# Fitting a nanobody to a GntR family regulator

Let's begin with an arginine. It sat on a helix of our target, a GntR family transcriptional regulator from a Verrucomicrobiota bacterium, and offered a positive charge beside a stretch of nonpolar surface.

The target sequence: MNREWNDTQPIYRQLRDRGVHMILDGVLKEGDPLPSVRNVAAEFRVNPLTVLKAYQQLVHEDLVEMRRGLGMFVKAGARALLLKGERQKFLN

The starting nanobody, our binder: QVQLVESGGGSVQPGGSLRLSCVVSGYYSSVDFMGWFRQVPGKGLEWVSGIDTSGDTRYYADSVKGRFTISQDNAKNTVYLQMNSLKPEDTAMYYCAAFYDDPSEGRMTFYWGKGTQVTVSS

Computed backbone of the complex, before any changes:
Amino acid sequence: MNREWNDTQPIYRQLRDRGVHMILDGVLKEGDPLPSVRNVAAEFRVNPLTVLKAYQQLVHEDLVEMRRGLGMFVKAGARALLLKGERQKFLN
Amino acid sequence: QVQLVESGGGSVQPGGSLRLSCVVSGYYSSVDFMGWFRQVPGKGLEWVSGIDTSGDTRYYADSVKGRFTISQDNAKNTVYLQMNSLKPEDTAMYYCAAFYDDPSEGRMTFYWGKGTQVTVSS
């Protein structure tokens, strides 16, 4: 099933947002590896580099860490960091 | 098993140019993506540029777009980063990364080298 993209934001940011929701919902748990870039790219019919860019954004935001020789993993404390950030946006 | 060796760093004045090289030994033919990231003291990691080795698609961070060019020479298992119009803000340790993506196993792996220092100052 194809999902339509929002035209007002870059695709990689929308993929990043999906990753954030998966962490918040517990679908991606702390310590879980991120899935294959090519699998995600095929599922959403996007360029693999777009998926990688979304992953790199999650690393930049301290939600995901790179482990040499292994891959990218959800950081301990990632869900807590997201919940703190969401609460701050609500209060402001 | 996989080793990456960065070279080409050094000291240059603002406005200067450097060309970084990254030689990959071992499993190069299976590399899906190559890229460069940098670490500035007091900041986190910043992905600077990347390339899909199979599709020749390239990515650049906004901070370097128009100034840096990533390229590859598959015959030499080498990725290059041409850095022009260098600024003091580009001072960092630059790391080359190889990304192995395995859709059938549903996983990916990263390797990166020890880095090469780039210093841009008067």
């Amino acid at each position: 099933m194809n999902r339509e993209w929002n035209d007002t934001q870059p695709i990689y940011r929308q993929l990043r947002d999906r990753g954030v929701h998966m962490i918040l919902d517990g679908v991606l748990k702390e310590g879980d590896p991120l899935p294959s870039v090519r699998n995600v790219a095929a599922e959403f019919r996007v360029n693999p580099l777009t998926v990688l860019k979304a992953y790199q954004q999650l690393v930049h935001e301290d939600l995901v860490e790179m482990r040499r020789g292994l891959g990218m993993f959800v950081k301990a404390g990632a869900r807590a960091l997201l919940l703190k950030g969401e609460r701050q946006k609500f209060l402001n | 098993q996989v080793q990456l060796v960065e070279s080409g760093g050094g000291s240059v004045q603002p406005g200067g140019s450097l060309r970084l090289s990254c030689v990959v030994s071992g499993y190069y033919s299976s590399v899906d993506f190559m890229g460069w990231f940098r670490q500035v003291p007091g900041k986190g990691l910043e992905w600077v540029s990347g390339i899909d080795t199979s599709g020749d698609t390239r990515y650049y961070a906004d901070s370097v777009k128009g100034r840096f060019t990533i390229s590859q020479d598959n015959a030499k298992n080498t990725v290059y980063l041409q850095m022009n119009s260098l600024k003091p803000e580009d001072t960092a340790m630059y790391y080359c990364a190889a990304f192995y993506d395995d859709p059938s196993e549903g996983r990916m792996t990263f390797y990166w080298g020890k880095g090469t220092q780039v210093t841009v100052s008067s």

Every structure and binding effect here was predicted by computation, not measured. Numbering runs sequentially along each chain, without an antibody scheme. In each round, a script edited the best design so far, which I'll call the reference.

## Round 1

We started in the binder's CDR3 loop with p.Asp101Glu, p.Thr109Ser and p.Phe110Leu. Asp101 hydrogen-bonded to target Ser36 and the backbone of Val37 and Arg38. Thr109 lay against target Gly69 and Leu70, and Phe110 against target Met66 and Gly71.

Once these edits were made, the binder was predicted to grip far more loosely than the reference. No reliable pose emerged, and we couldn't single out one edit.

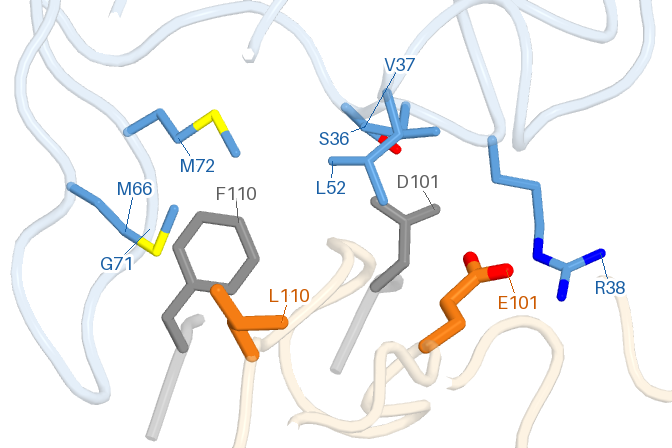
Edits p.Phe110Leu and p.Asp101Glu near target Ser36, Arg38 and Met66, with old side chains gray, new ones orange and target residues blue. In every panel, a dashed line is a polar contact in that particular model; the text goes by what most predictions agree on, which may be fewer bonds.

## Round 2

Next came p.Phe110His alone. Besides its packing, Phe110 made a backbone-to-backbone hydrogen bond with target Gly69.

Our calculations indicated that the edit disfavored complex formation. The variant couldn't be placed with confidence, but a polar imidazole plausibly suited the greasy surface of target Met66 less than a phenyl ring did.

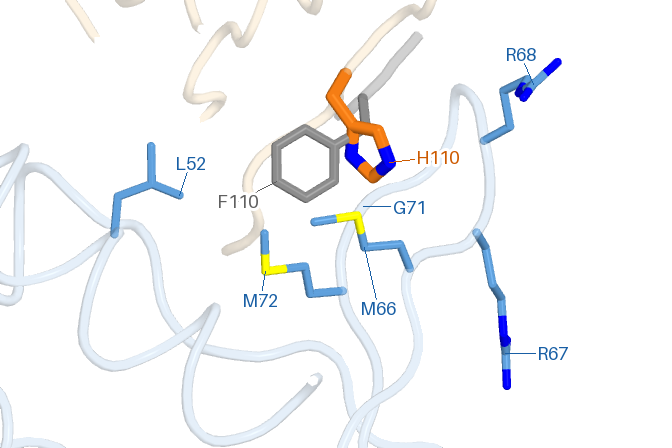
Edit p.Phe110His near target Met66, Gly71 and Met72.

## Round 3

This round combined p.Phe33Leu in CDR1 with p.Ile51Val and p.Thr57Leu in CDR2. Phe33 covered target Val37, Pro48, Leu49 and Leu52. Thr57 rested on that same Leu49, which Ile51 only grazed.

The predicted effect on binding was negative. We had no dependable structure, so losing the broad ring at position 33 was only one possible cause.

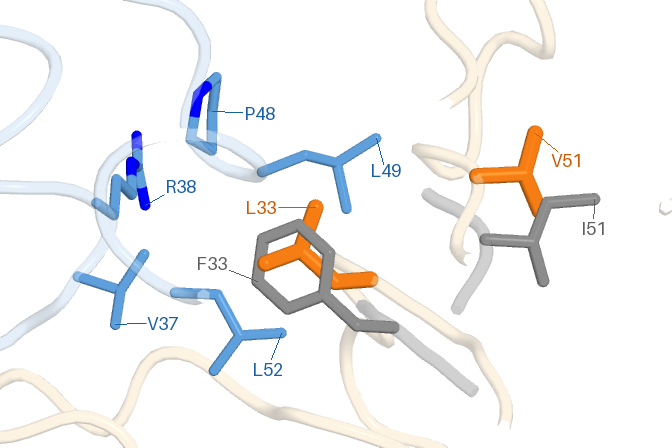
Edits p.Phe33Leu and p.Ile51Val near target Val37, Pro48, Leu49 and Leu52.

## Round 4

Back in CDR3, p.Asp102His replaced an aspartate that just brushed target Ser36.

The edit probably improved binding, according to the prediction, and it entered the reference. Histidine made equally little contact, so the contacts didn't explain the gain. Removing a negative charge next to the binder's Asp101 may have helped the loop settle.

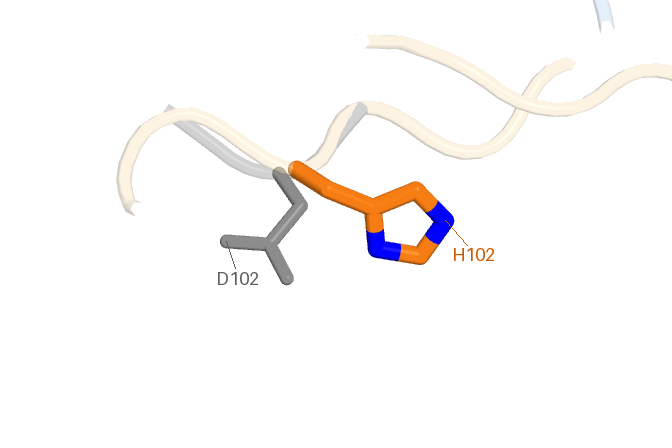
Edit p.Asp102His, with no target residue near enough to draw.

## Round 5

Then came p.Arg107Asn and p.Phe110Trp. Arg107 hydrogen-bonded to the backbone of target Leu70, while Phe110 sat against target Met66 and Gly71.

When the pair was introduced, the modelled complex was far weaker, and its geometry uncertain. Tryptophan may have been too bulky, although the arginine's hydrogen bond could also have been missed.

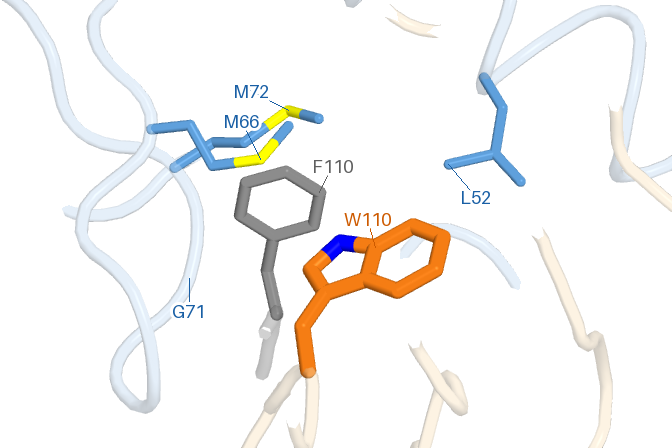
Edit p.Phe110Trp near target Leu52, Met66, Gly71 and Met72.

## Round 6

With p.Asp101Gly, a whole side chain came off. In this reference, Asp101 formed a salt bridge with target Arg38 alongside its hydrogen bonds to target Ser36, Val37 and Arg38.

Once glycine was in place, the expected grip was far looser, with no trustworthy pose. A carboxylate is well suited to backbone NH groups at the start of a helix, and glycine presumably gave up that fit while making the loop floppier.

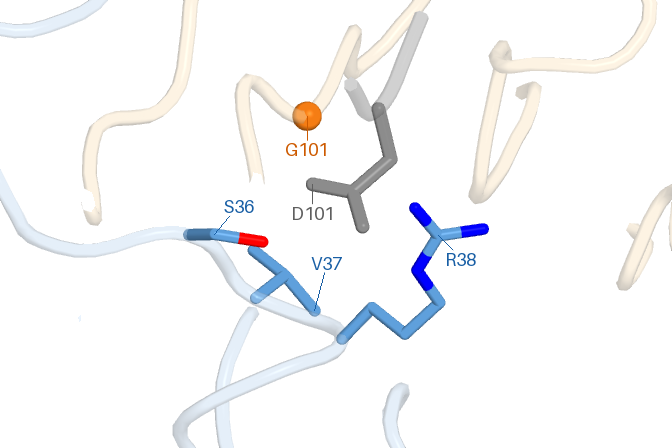
Edit p.Asp101Gly beside target Ser36, Val37 and Arg38.

## Round 7

Here we had p.Arg58Gly, p.Asp101Thr and p.Phe110Val. Arg58, in CDR2, scarcely reached target Leu49. Asp101 held target Ser36 through Arg38, and Phe110 met target Met66 and Gly71.

The calculations indicated that this set strongly disfavored complex formation, and left the pose unresolved. Short, branched side chains may have served poorly at both CDR3 positions, but their effects couldn't be separated.

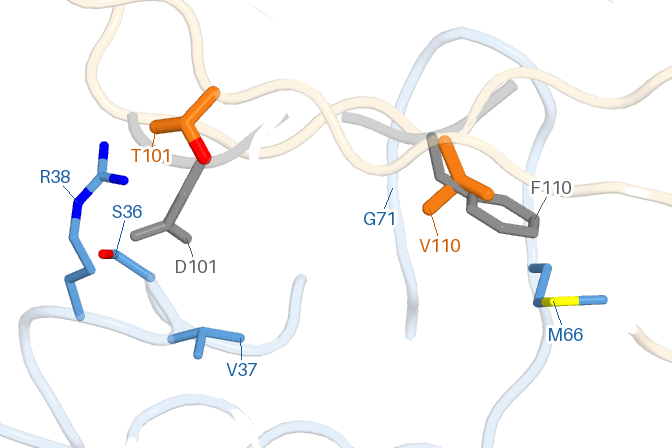
Edits p.Asp101Thr and p.Phe110Val, overlaid on the reference pose, near target Ser36, Arg38 and Met66.

## Round 8

The next pair was p.Gly106Thr and p.Phe110Tyr. Both old residues made backbone-to-backbone hydrogen bonds, Gly106 with target Ser36 and Phe110 with target Gly69.

The computed effect on binding was strongly negative. Yet both bonds survived, and tyrosine still touched target Met66 and Gly71. The binder's framework Trp47 traded target Met66 for Leu49 and Leu52. These contacts hardly explained so large a loss; an awkwardly buried hydroxyl or a strained loop might have contributed.

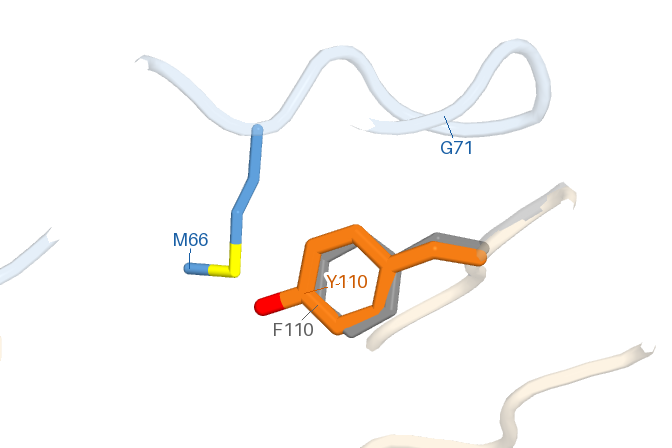
Edit p.Phe110Tyr beside target Met66 and Gly71.

## Round 9

Now consider p.Asp101Gln, which put a longer, neutral amide in place of the carboxylate bonded to target Ser36, Val37 and Arg38.

By our modelling, it probably impaired binding severely. No pose was convincing. Since glutamine can also hydrogen-bond, polarity alone seemed insufficient: the site likely needed aspartate's charge, its short reach, or both.

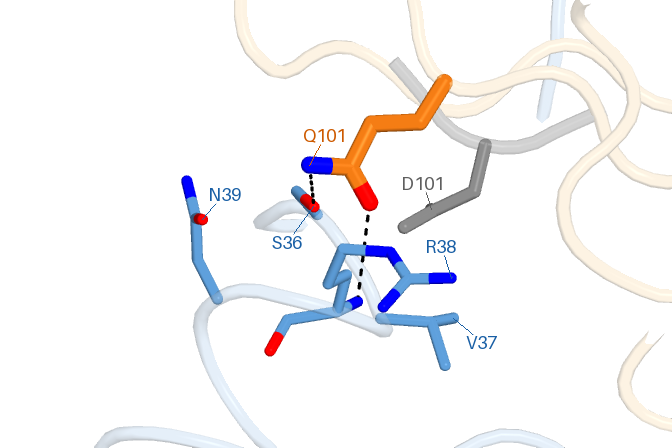
Edit p.Asp101Gln near target Ser36, Val37, Arg38 and Asn39.

## Round 10

All three binding loops changed with p.Phe33Asn, p.Arg58Lys and p.Phe99Tyr. Phe33 spanned target Val37, Pro48, Leu49 and Leu52, Arg58 skimmed target Leu49, and Phe99 leaned on target Leu52 and Met72.

When these were introduced, the predicted complex was far weaker. Asn33 kept only target Leu52, Lys58 had no lasting contact, and Tyr99 touched target Val37 and Leu52. Uncovering the nonpolar patch under Phe33 seemed the likeliest cause, though that edit wasn't isolated.

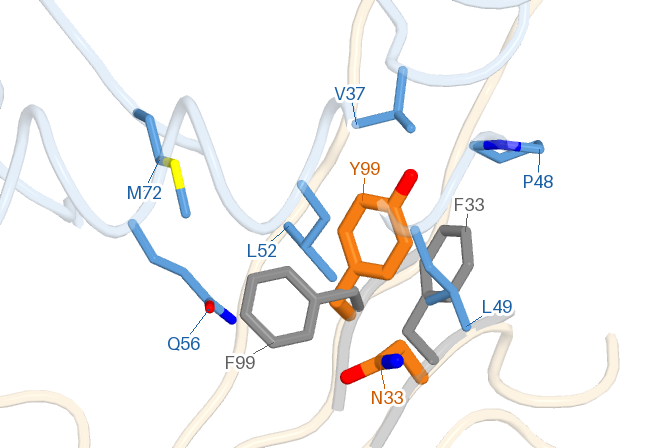
Edits p.Phe33Asn and p.Phe99Tyr near target Val37, Leu49, Leu52 and Met72.

## Round 11

On its own, p.Phe33Tyr added a hydroxyl to the ring lying over target Val37, Pro48, Leu49 and Leu52.

Once it was made, the binder was expected to grip about as tightly as the reference, which stayed unchanged. Tyrosine kept the same partners, suggesting that the ring did the work and the hydroxyl added little.

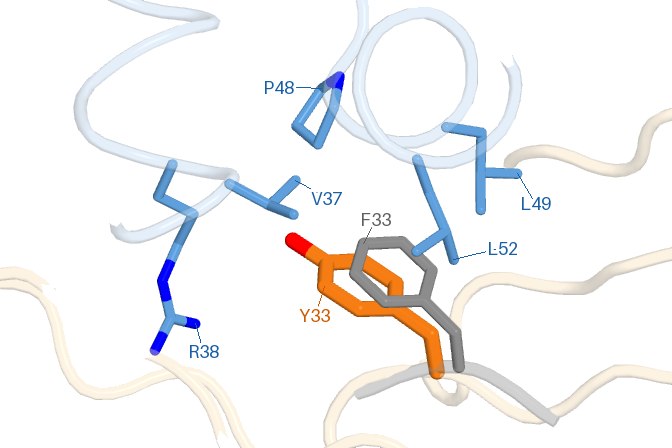
Edit p.Phe33Tyr beside target Val37, Pro48, Leu49 and Leu52.

## Round 12

We returned to CDR3 with p.Gly106Asn and p.Phe110Met. Gly106 offered only its backbone bond to target Ser36, while Phe110 engaged target Met66, Gly69 and Gly71.

Our calculations indicated that the pair favored complex formation, and both were carried forward. Their old contacts remained. Asn106 added packing against target Pro35 and hydrogen bonds to target Asn39 and the Ser36 backbone, and Met110 also reached target Met72. Nearby, the binder's Leu45 and Trp47 left target Met66, its Trp47 and Met108 gained target Leu52, and its Phe37 gained target Gln56. The new polar bonds, methionine's flexible fit, or both could have been responsible.

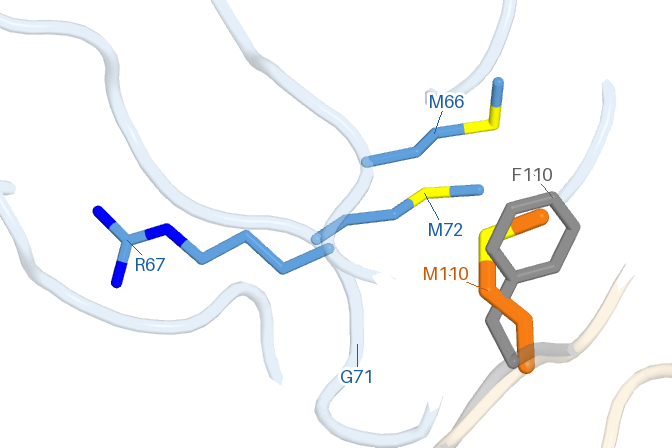
Edit p.Phe110Met near target Met66, Gly71 and Met72.

## Round 13

At the end of CDR3, p.Tyr111Gly removed a ring that rested on target Gly69.

The predicted effect on binding was roughly neutral, and the reference kept tyrosine. Gly111 made only glancing contact with target Arg68 and Gly69. Among other shifts, the backbone of binder Gly113 gained a hydrogen bond to target Arg68, perhaps offsetting the lost packing.

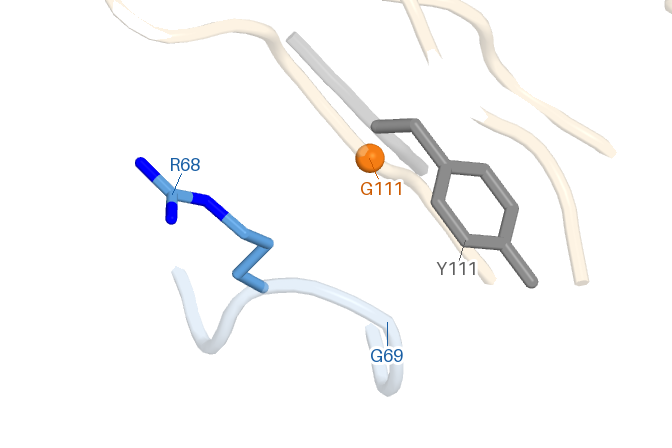
Edit p.Tyr111Gly beside target Arg68 and Gly69.

## Round 14

Next were p.Phe33Glu, p.Thr57Asn and p.Arg107Leu. Phe33 covered its nonpolar patch, Thr57 now touched target Asn47, and Arg107 lightly brushed target Leu34 through Ser36, plus Leu70.

Together they probably impaired binding, as computed. Asn57 met target Leu49 and Leu107 met target Pro33, but Glu33 retained only target Leu52. The binder's Trp47 and Met108 also lost packing. A charge facing nonpolar surface may have outweighed any gains.

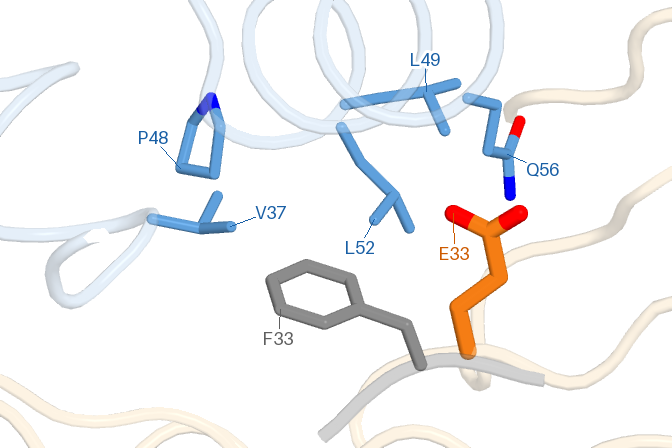
Edit p.Phe33Glu near target Val37, Pro48, Leu49 and Leu52.

## Round 15

This set comprised p.Asp32Gly, p.Met108Lys and p.Thr109Ser. Asp32, in CDR1, formed a salt bridge with target Arg38. In CDR3, Met108 nestled against target Val37, Leu52 and Tyr55, and Thr109 against target Gly69 and Leu70.

When these went in, the complex was predicted to be far weaker, and no arrangement was credible. Losing the salt bridge and putting lysine among hydrophobic residues were both plausible costs.

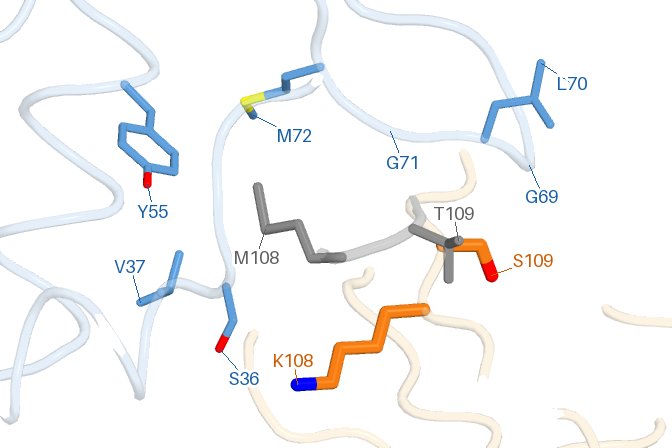
Edits p.Met108Lys and p.Thr109Ser, overlaid on the reference pose, near target Val37, Tyr55, Gly69 and Leu70.

## Round 16

Now take p.Thr57Ser, p.Arg58Asn and p.Phe99Tyr. Thr57 lay against target Asn47, Arg58 grazed target Leu49, and Phe99 contacted target Leu52 and Met72.

Once these were made, the binder was predicted to grip more tightly, and it became the reference. Ser57 hydrogen-bonded to target Asn47, Asn58 stayed marginal, and Tyr99 kept the ring's packing while hydrogen-bonding to target Gln56. The binder's Asp52 gained target Leu49, while its Phe37 and Met108 lost some contacts. The new hydrogen bonds may explain the gain. Tyr99 had also appeared in round 10, without that bond, so its value may have depended on its neighbors.

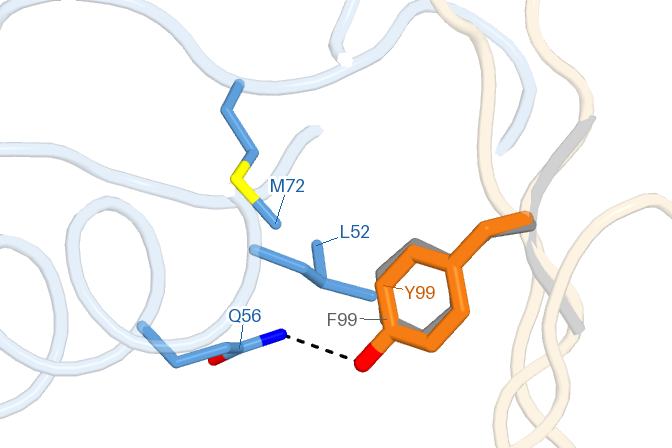
Edit p.Phe99Tyr beside target Leu52, Gln56 and Met72.

## What this target wants

That design was the best overall, with predicted binding far better than at the start. It carried p.Thr57Ser, p.Arg58Asn, p.Phe99Tyr, p.Asp102His, p.Gly106Asn and p.Phe110Met.

Its sequence: QVQLVESGGGSVQPGGSLRLSCVVSGYYSSVDFMGWFRQVPGKGLEWVSGIDTSGDSNYYADSVKGRFTISQDNAKNTVYLQMNSLKPEDTAMYYCAAYYDHPSENRMTMYWGKGTQVTVSS

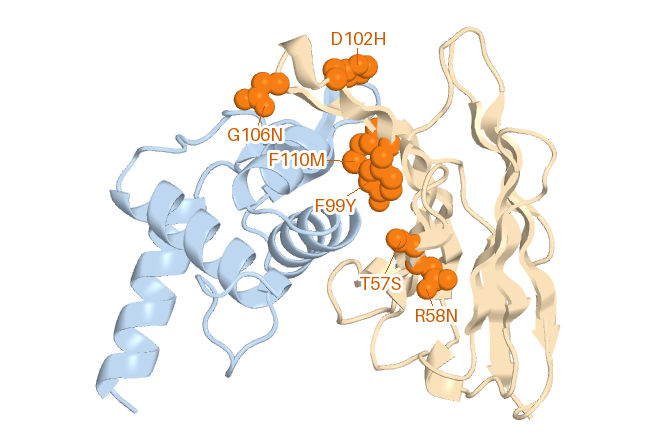
The whole final complex, with the target pale blue, the binder pale orange and side chains that differ from the start as orange spheres.

So what should you take home? The predictions favored aspartate at binder position 101, facing target Ser36 through Arg38, and an aromatic ring at 33, over the patch around target Leu49. At binder position 110, against target Met66, they favored methionine or phenylalanine, though methionine was tested only alongside Asn106.

Around that core, they favored hydrogen-bonding side chains at binder positions 57, 99 and 106, each adopted with other edits, and histidine at 102 for reasons the contacts left open. The binder's Asp32 and nonpolar Met108 seemed worth keeping, on the evidence of one combined round.

They argued against replacing the binder's Asp101 or putting histidine at 110. Less directly, because other edits came along, they also warned against nonaromatic residues at 33, lysine at 108, and branched aliphatic side chains or larger aromatics at 110.